# Reading the interface between a minibinder and sigma-70

A tyrosine on one of the target's helices offers a binder both an aromatic face and a hydroxyl group. It belongs to a largely helical site, part nonpolar and part acidic, on RNA polymerase subunit sigma-70 from unclassified Candidatus Latescibacteria.

Target sequence: MTISKDDRETFERMVDKYEKPIFNVVFRMVNDYEDAMDITQTTFVKAYENLHRYDPTHKFFSWLYKIAVNESLNHINKRKRSARLNRDFALGQKTPDEYFTQSETAEQIQDGLMALKFDYRVVVILRHFLSFSYREISEILGIPEKTTKSRLYTGRQQLRDVLVRQGYAR

Starting 81-residue minibinder: MSEEVEDFIEQILEKATEEERKLVEKIRELAAEKLEKGEMSESQAVAMFLGIALKLRAARRQGGSEAYIRYLEKVIRSLEA

Here is the predicted structure of the unmutated complex.
């Protein structure tokens, strides 16, 4: 999906168009509703701060999703440092008001995603939850298409293996 | 572009409750002091208020005024340090 020129001229329209898709990818990356909300908001603040550096020869959504992915990685890295100091951090607790409509199967897949290394998790999420093409994923992540295809193949296999080990059905 | 974003911010903040509005006005006063001292740029101030507005917008969609008030109080403490 490409943002129109009118959408780029209107910050409000950009936020309205991309807020939910950005939240979706961020939530799948970090598995915490409140953190995903905060990261999504930070993504748009950083988009504002850096809009003058946007290179229009690249697709706008690729630039915006790259910011979101980078902020998710920054969050994950911060949590790894805190987890080394404290193993009691809360993961992904949901209240009824904040709950996605997720089946038990969707929760099992989400748990499996969290077991993957970031590089595999991100390509699986972008492909299967946001339906980006290999080329679009490559543009977002700044990696060759060959690398995207390889990581996706490996990521799918690792996810399947994790779900089997955890006792979830194929 | 700055004018457009500031208008967007103001449209969102119009939906603040009286209690929330008082806290936002305190933040405006503290930000103005930092701008005068050169401790904050105008771009940084707009980015801060964009964050404040987007968090209010999320709170209105999900109901969470108490959490939002605690967020605003945290911003105030950060600016007072």

All structures, gains and losses described here were computed, not measured. Each trial altered the parent sequence, the best design up to that point. Substituted residues always belong to the binder, and their contact partners to the target.

## Trial 1: V5Y

Val5, in binder helix 1, rested against the target's Phe11 and Tyr48. V5Y was predicted to destabilize the complex severely, leaving no reliable binding arrangement. Tyrosine may have been too bulky for this spot.

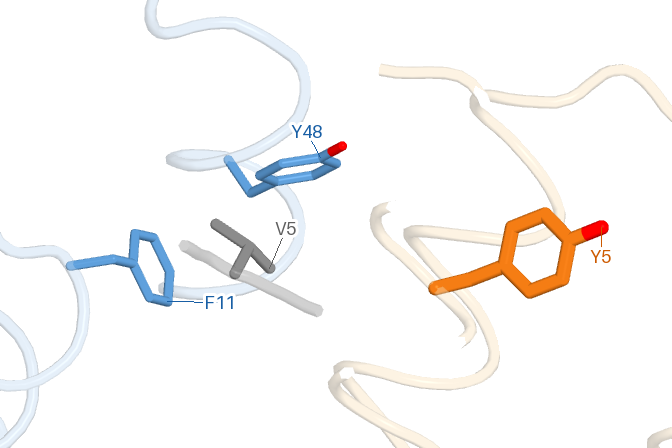
V5Y overlaid on the parent's pose near Phe11 and Tyr48, with the old side chain gray, the new one orange and target residues blue. Each close-up shows one of several predicted models, with close polar atoms joined by dashes; the text goes by what most predictions agree on, which may be fewer bonds.

## Trial 2: E4R, F8M, R57K

Glu4 touched Thr10 and hydrogen-bonded to the Phe11 backbone, Phe8 met Phe11, Glu12 and Val15, and Arg57 in helix 3 formed salt bridges with Asp16 and Glu19. Computed binding went down sharply, and the pose became uncertain. A charge reversal, a lost ring or a changed basic group could each have contributed.

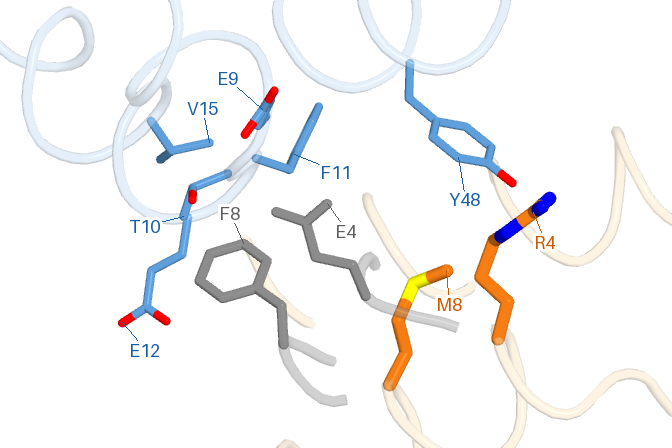
E4R and F8M overlaid on the parent's pose near Thr10, Phe11, Glu12 and Val15.

## Trial 3: Q11R, L50A, R57H

Gln11 grazed Glu12, Leu50 nestled among Phe11, Val45 and Tyr48, and Arg57 paired with Asp16 and Glu19. The variant was predicted to bind much worse and could not be placed reliably. Alanine may have left a cavity, and the shorter, mostly neutral histidine is a poor stand-in for arginine, but neither effect was isolated.

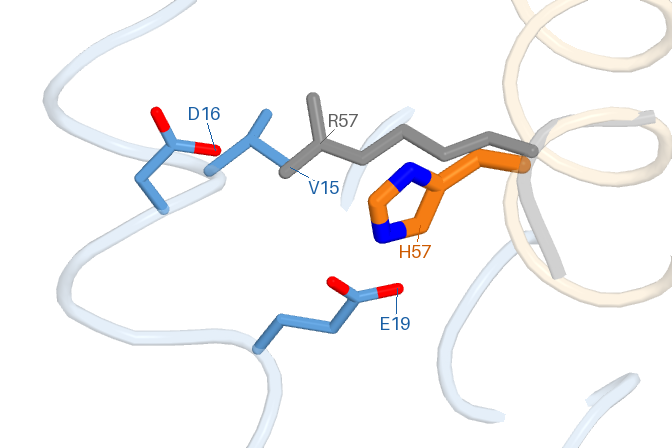
R57H overlaid on the parent's pose near Val15, Asp16 and Glu19.

## Trial 4: S43Y

Ser43, in helix 3, only brushed Tyr48. S43Y left computed binding about level, and the parent sequence stayed. The new ring did lie against Tyr48, so an added contact need not bring a gain.

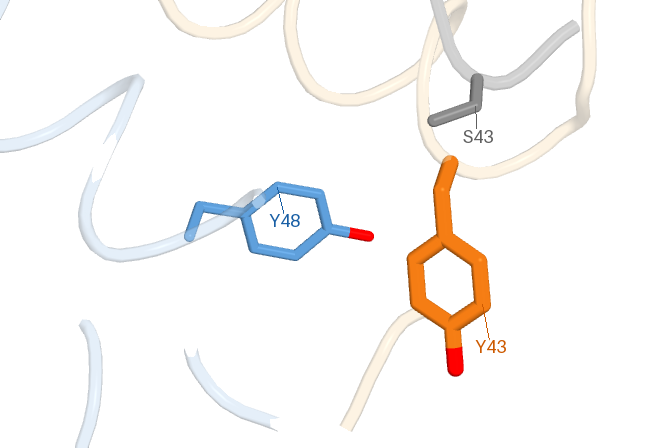
S43Y beside the target's Tyr48.

## Trial 5: K55A

Lys55, in helix 3, formed a salt bridge with Asp38. K55A was predicted to impair binding greatly, with no dependable pose. Alanine has neither the reach nor the charge to pair with aspartate, which suggests that this bridge helped anchor the binder.

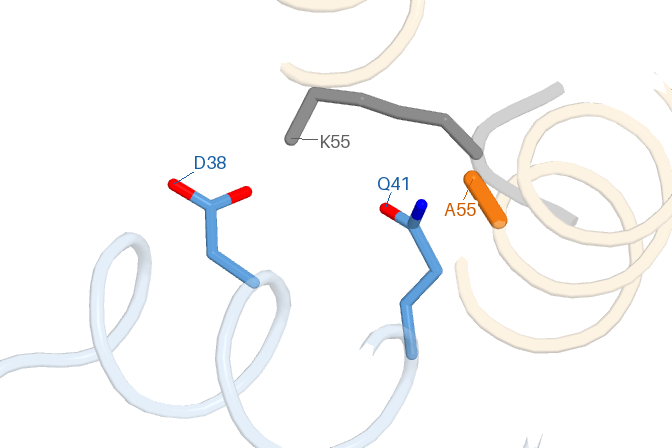
K55A near the target's Asp38 and Gln41.

## Trial 6: K55E

K55E put an acid in place of the same lysine that paired with Asp38. Computed binding fell steeply, and the binder's placement was again unclear. Repulsion is plausible, but since neutral alanine also fared badly, loss of the positive charge could explain both results.

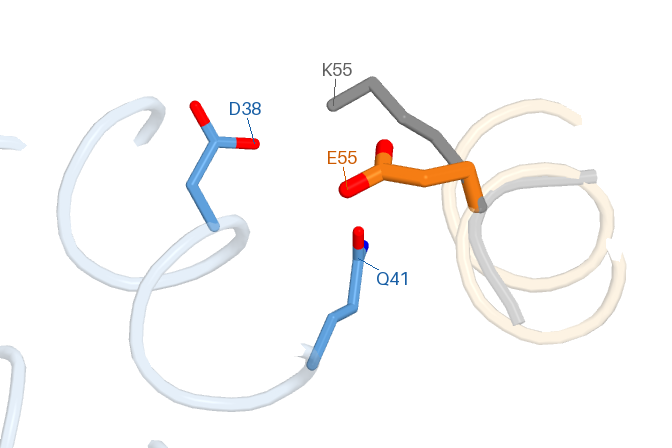
K55E overlaid on the parent's pose near Asp38 and Gln41.

## Trial 7: M1V, E4N, L50V

Met1, at the binder's tip, touched Leu51, Glu4 met Thr10 and the Phe11 backbone, and Leu50 contacted Phe11, Val45 and Tyr48. Together the substitutions were predicted to destabilize the complex strongly, and no clear pose emerged. All three shortened a contacting side chain, so the cause could not be assigned.

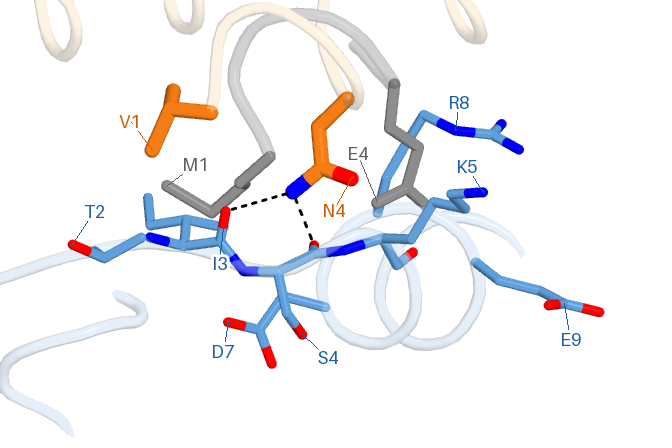
E4N and M1V near the target's Thr2, Ile3 and Arg8.

## Trial 8: L50I

L50I replaced the leucine lying among Phe11, Val45 and Tyr48 with its isomer. The variant was predicted to bind far worse, without a trustworthy pose. Isoleucine is just as large and nonpolar but branches nearer the backbone, so this patch probably depended on leucine's shape.

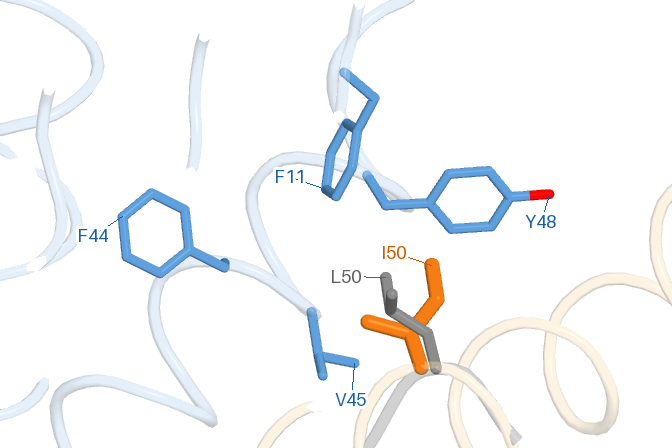
L50I overlaid on the parent's pose near Phe11, Phe44, Val45 and Tyr48.

## Trial 9: F8I, A47K, Q62S

Phe8 lay against Phe11, Glu12 and Val15, Ala47 against Tyr48 and Glu49, and Gln62 hydrogen-bonded to Tyr33. Computed binding dropped heavily, and the model gave no firm arrangement. Any attraction between the new lysine and Glu49 may have been outweighed by crowding, the missing ring or serine's short reach.

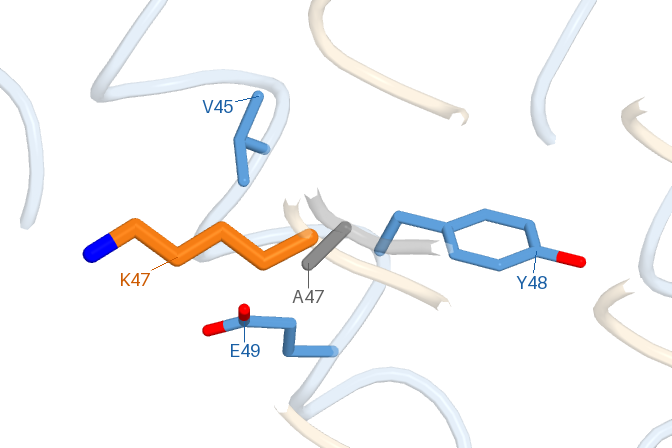
A47K near the target's Val45, Tyr48 and Glu49.

## Trial 10: L54I, K55P, R61Q

In helix 3, Leu54 lightly touched Val15, Gln41 and Phe44, while Lys55 paired with Asp38 and Arg61 with Glu19. The set was predicted to impair binding severely, leaving the pose unresolved. Both salt-bridging charges were gone, and proline may also have distorted the helix.

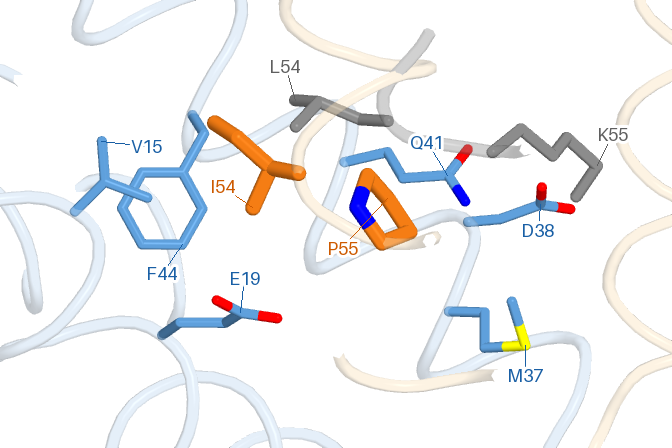
L54I and K55P near the target's Val15, Asp38, Gln41 and Phe44.

## Trial 11: Q11N

Gln11, in helix 1, made only glancing contact with Glu12. Q11N was predicted to be roughly neutral and was not kept. The shorter amide had no lasting partner, suggesting that glutamine had contributed little.

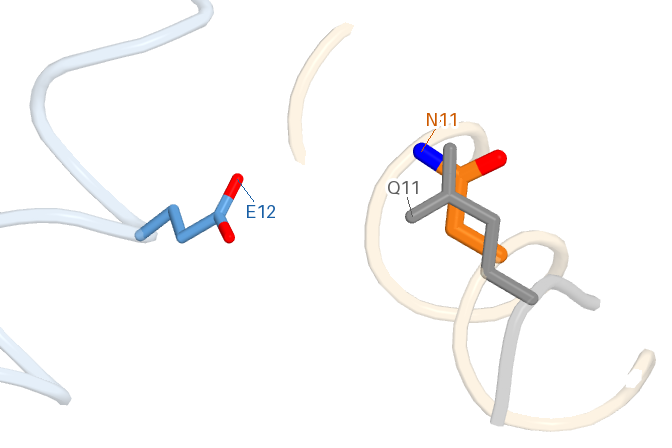
Q11N near the target's Glu12.

## Trial 12: V5T

V5T added polarity to the position that touched Phe11 and Tyr48. Computed binding went far down, with no convincing pose. Threonine resembles valine in shape but trades a methyl for a hydroxyl. Taken with V5Y, this suggests that the spot needed a side chain both compact and nonpolar.

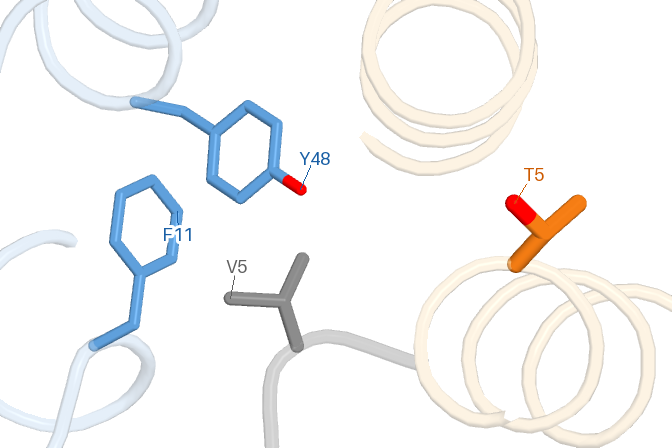
V5T overlaid on the parent's pose near Phe11 and Tyr48.

## Trial 13: G51R

Gly51, in helix 3, made minimal contact with Val45. G51R was predicted to stabilize the complex and entered the parent sequence. The arginine hydrogen-bonded to Thr42 and lay against Val45. Elsewhere, binder Glu4 gained contact with Arg8, and binder Lys55 a hydrogen bond to Gln41. A long side chain with a polar tip probably filled unused space, and replacing glycine may also have steadied the helix.

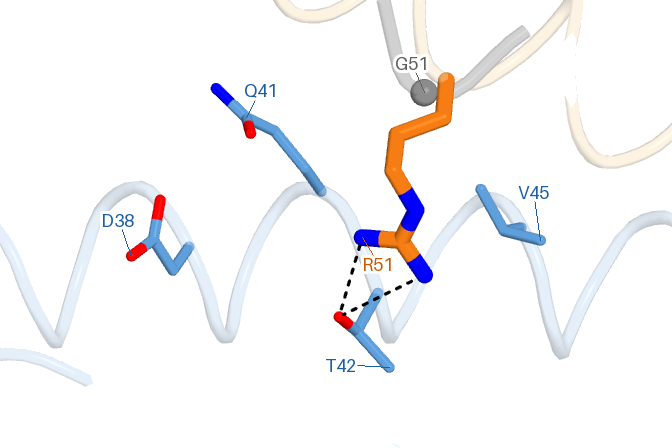
G51R near the target's Asp38, Gln41, Thr42 and Val45.

## Trial 14: E4Y, D7E, Q62E

In the new parent sequence, Glu4 touched Ile3, Arg8 and Tyr48, hydrogen-bonding to the last. Asp7 formed a salt bridge with Arg8, and Gln62 still bonded to Tyr33. The variant was predicted to bind much worse and had no settled pose. A ring at position 4 may have fitted poorly, or the new acid at 62 may have clashed with the acidic surface.

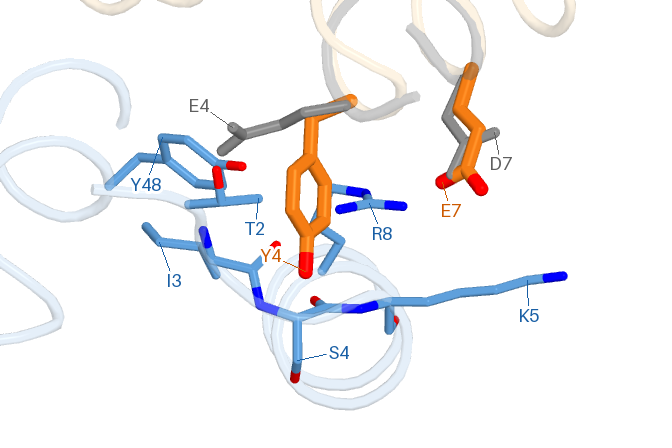
E4Y and D7E overlaid on the parent's pose near Ile3, Arg8 and Tyr48.

## Trial 15: Y68L

Tyr68, in helix 4, had no persistent contact with the target. With Y68L, computed binding went up, and the substitution was carried forward. Leucine also stayed clear of the target, although binder Phe8 gained contact with Arg8. The contacts did not readily explain the gain, which may have come from packing within the binder.

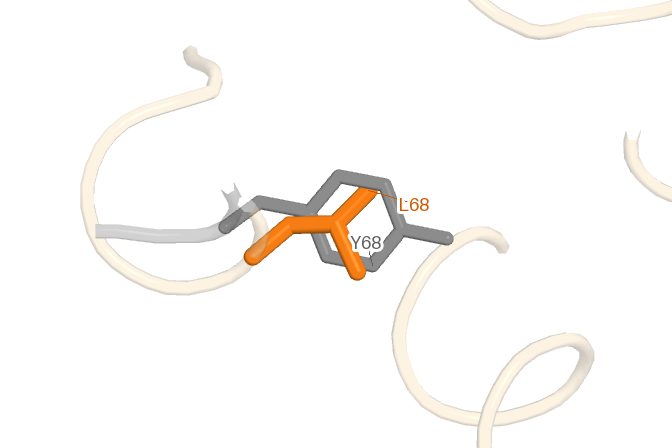
Y68L, with no target residue near enough to draw.

## Trial 16: E4F, L50Y, K55A

Glu4 engaged Arg8 and Tyr48, Leu50 sat among Phe11, Val45 and Tyr48, and Lys55 bonded to Asp38 and Gln41. These substitutions were predicted to destabilize the complex greatly, and the pose was unreliable. K55A had been very damaging alone, so the separate effects of the two rings remained unknown.

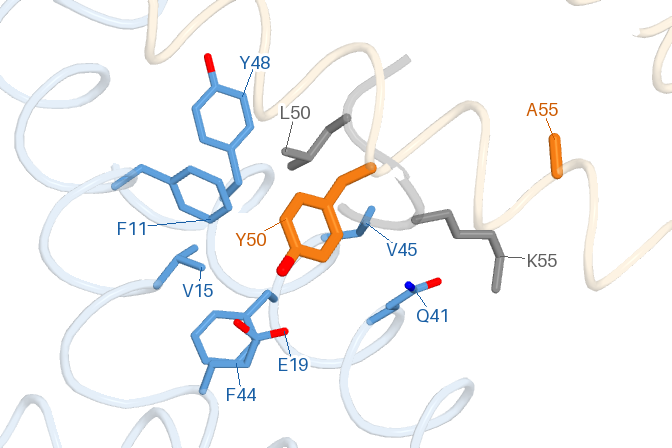
L50Y and K55A near the target's Phe11, Gln41, Val45 and Tyr48.

## Trial 17: D7Q, R51S, Q62W

Asp7 paired with Arg8, Arg51 engaged Thr42 and Val45, and Gln62 bonded to Tyr33. Computed binding declined sharply, although the binder still docked. Gln7 merely skimmed Arg8, Ser51 bonded to Gln41 instead, and Trp62 lay against Glu19, Lys20 and Met37. Binder Leu54 gained contact with Val15, while binder Glu4 lost Arg8. The new contacts apparently could not make up for the lost salt bridge and hydrogen bonds.

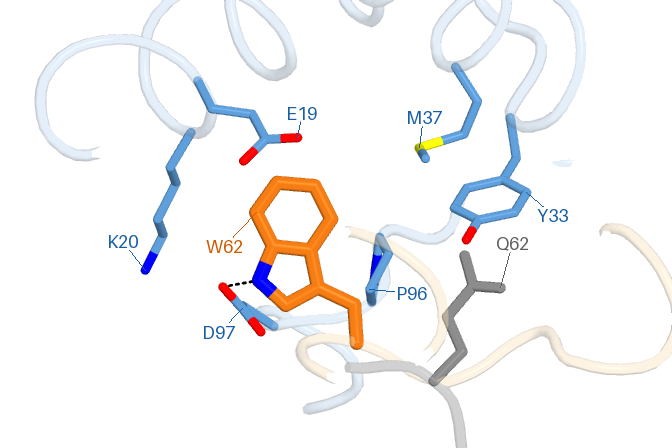
Q62W near the target's Glu19, Lys20, Tyr33 and Met37.

## Trial 18: Q11K, A47S, S65N

Gln11 skimmed Glu12, Ala47 by now only brushed Val45 and Glu49, and Ser65 in helix 4 had no regular partner. The combination was predicted to improve binding and was kept. Lys11 formed a salt bridge with Glu12, Ser47 hydrogen-bonded to Glu49, and Asn65 remained without a partner. Turning weak contacts into polar pairs with acids probably helped, though no single substitution could be credited.

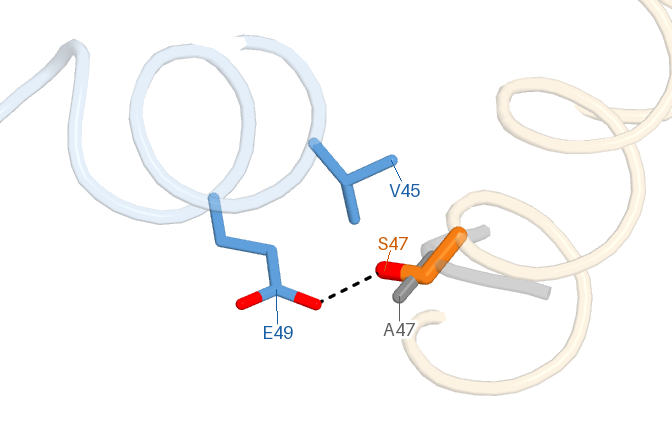
A47S near the target's Val45 and Glu49.

## What this target wants from a binder

The best design carried Q11K, A47S, G51R, S65N and Y68L. It had a confidently modelled interface and was predicted to bind far better than the starting design.

Final sequence: MSEEVEDFIEKILEKATEEERKLVEKIRELAAEKLEKGEMSESQAVSMFLRIALKLRAARRQGGNEALIRYLEKVIRSLEA

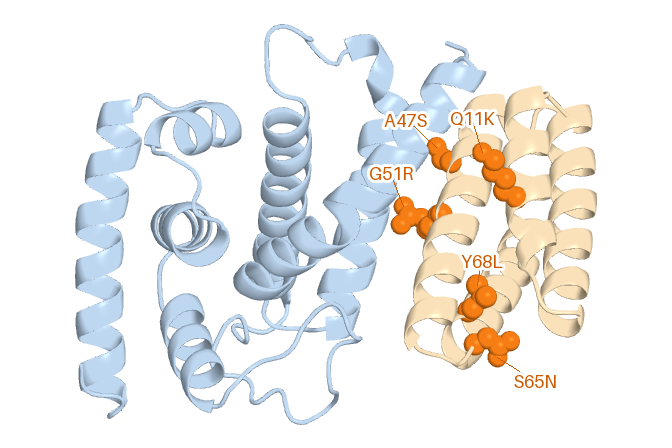
The final complex, with the target pale blue, the binder pale orange and side chains that differ from the start as orange spheres.

The predictions favor a closely fitted nonpolar center. Binder Leu50 lay against the target's Phe11, Val45 and Tyr48, with binder Phe8 and Val46 also meeting Tyr48. They favor valine at binder position 5 too, although it was not among the final contacts.

Around that center, they favor long basic side chains facing the target's acids: binder Lys55 for Asp38, Arg57 for Asp16 and Glu19, Arg61 for Glu19 and Lys11 for Glu12. The target's basic Arg8 was met by the binder's acidic Asp7 and Glu4. Hydrogen bonds ran from binder Glu4 to Tyr48, Ser47 to Glu49, Arg51 to Thr42, Lys55 to Gln41 and Gln62 to Tyr33. Single substitutions gave the clearest support for Leu50, Lys55, Arg51, Val5 and the non-contacting Leu68, while the other preferences are more tentative.

The predictions argue against bulk or polarity at position 5, reshaping Leu50 and removing the positive charge at 55. Computed binding rose when existing pairs were preserved and weakly engaged positions gained side chains suited to their target neighbors.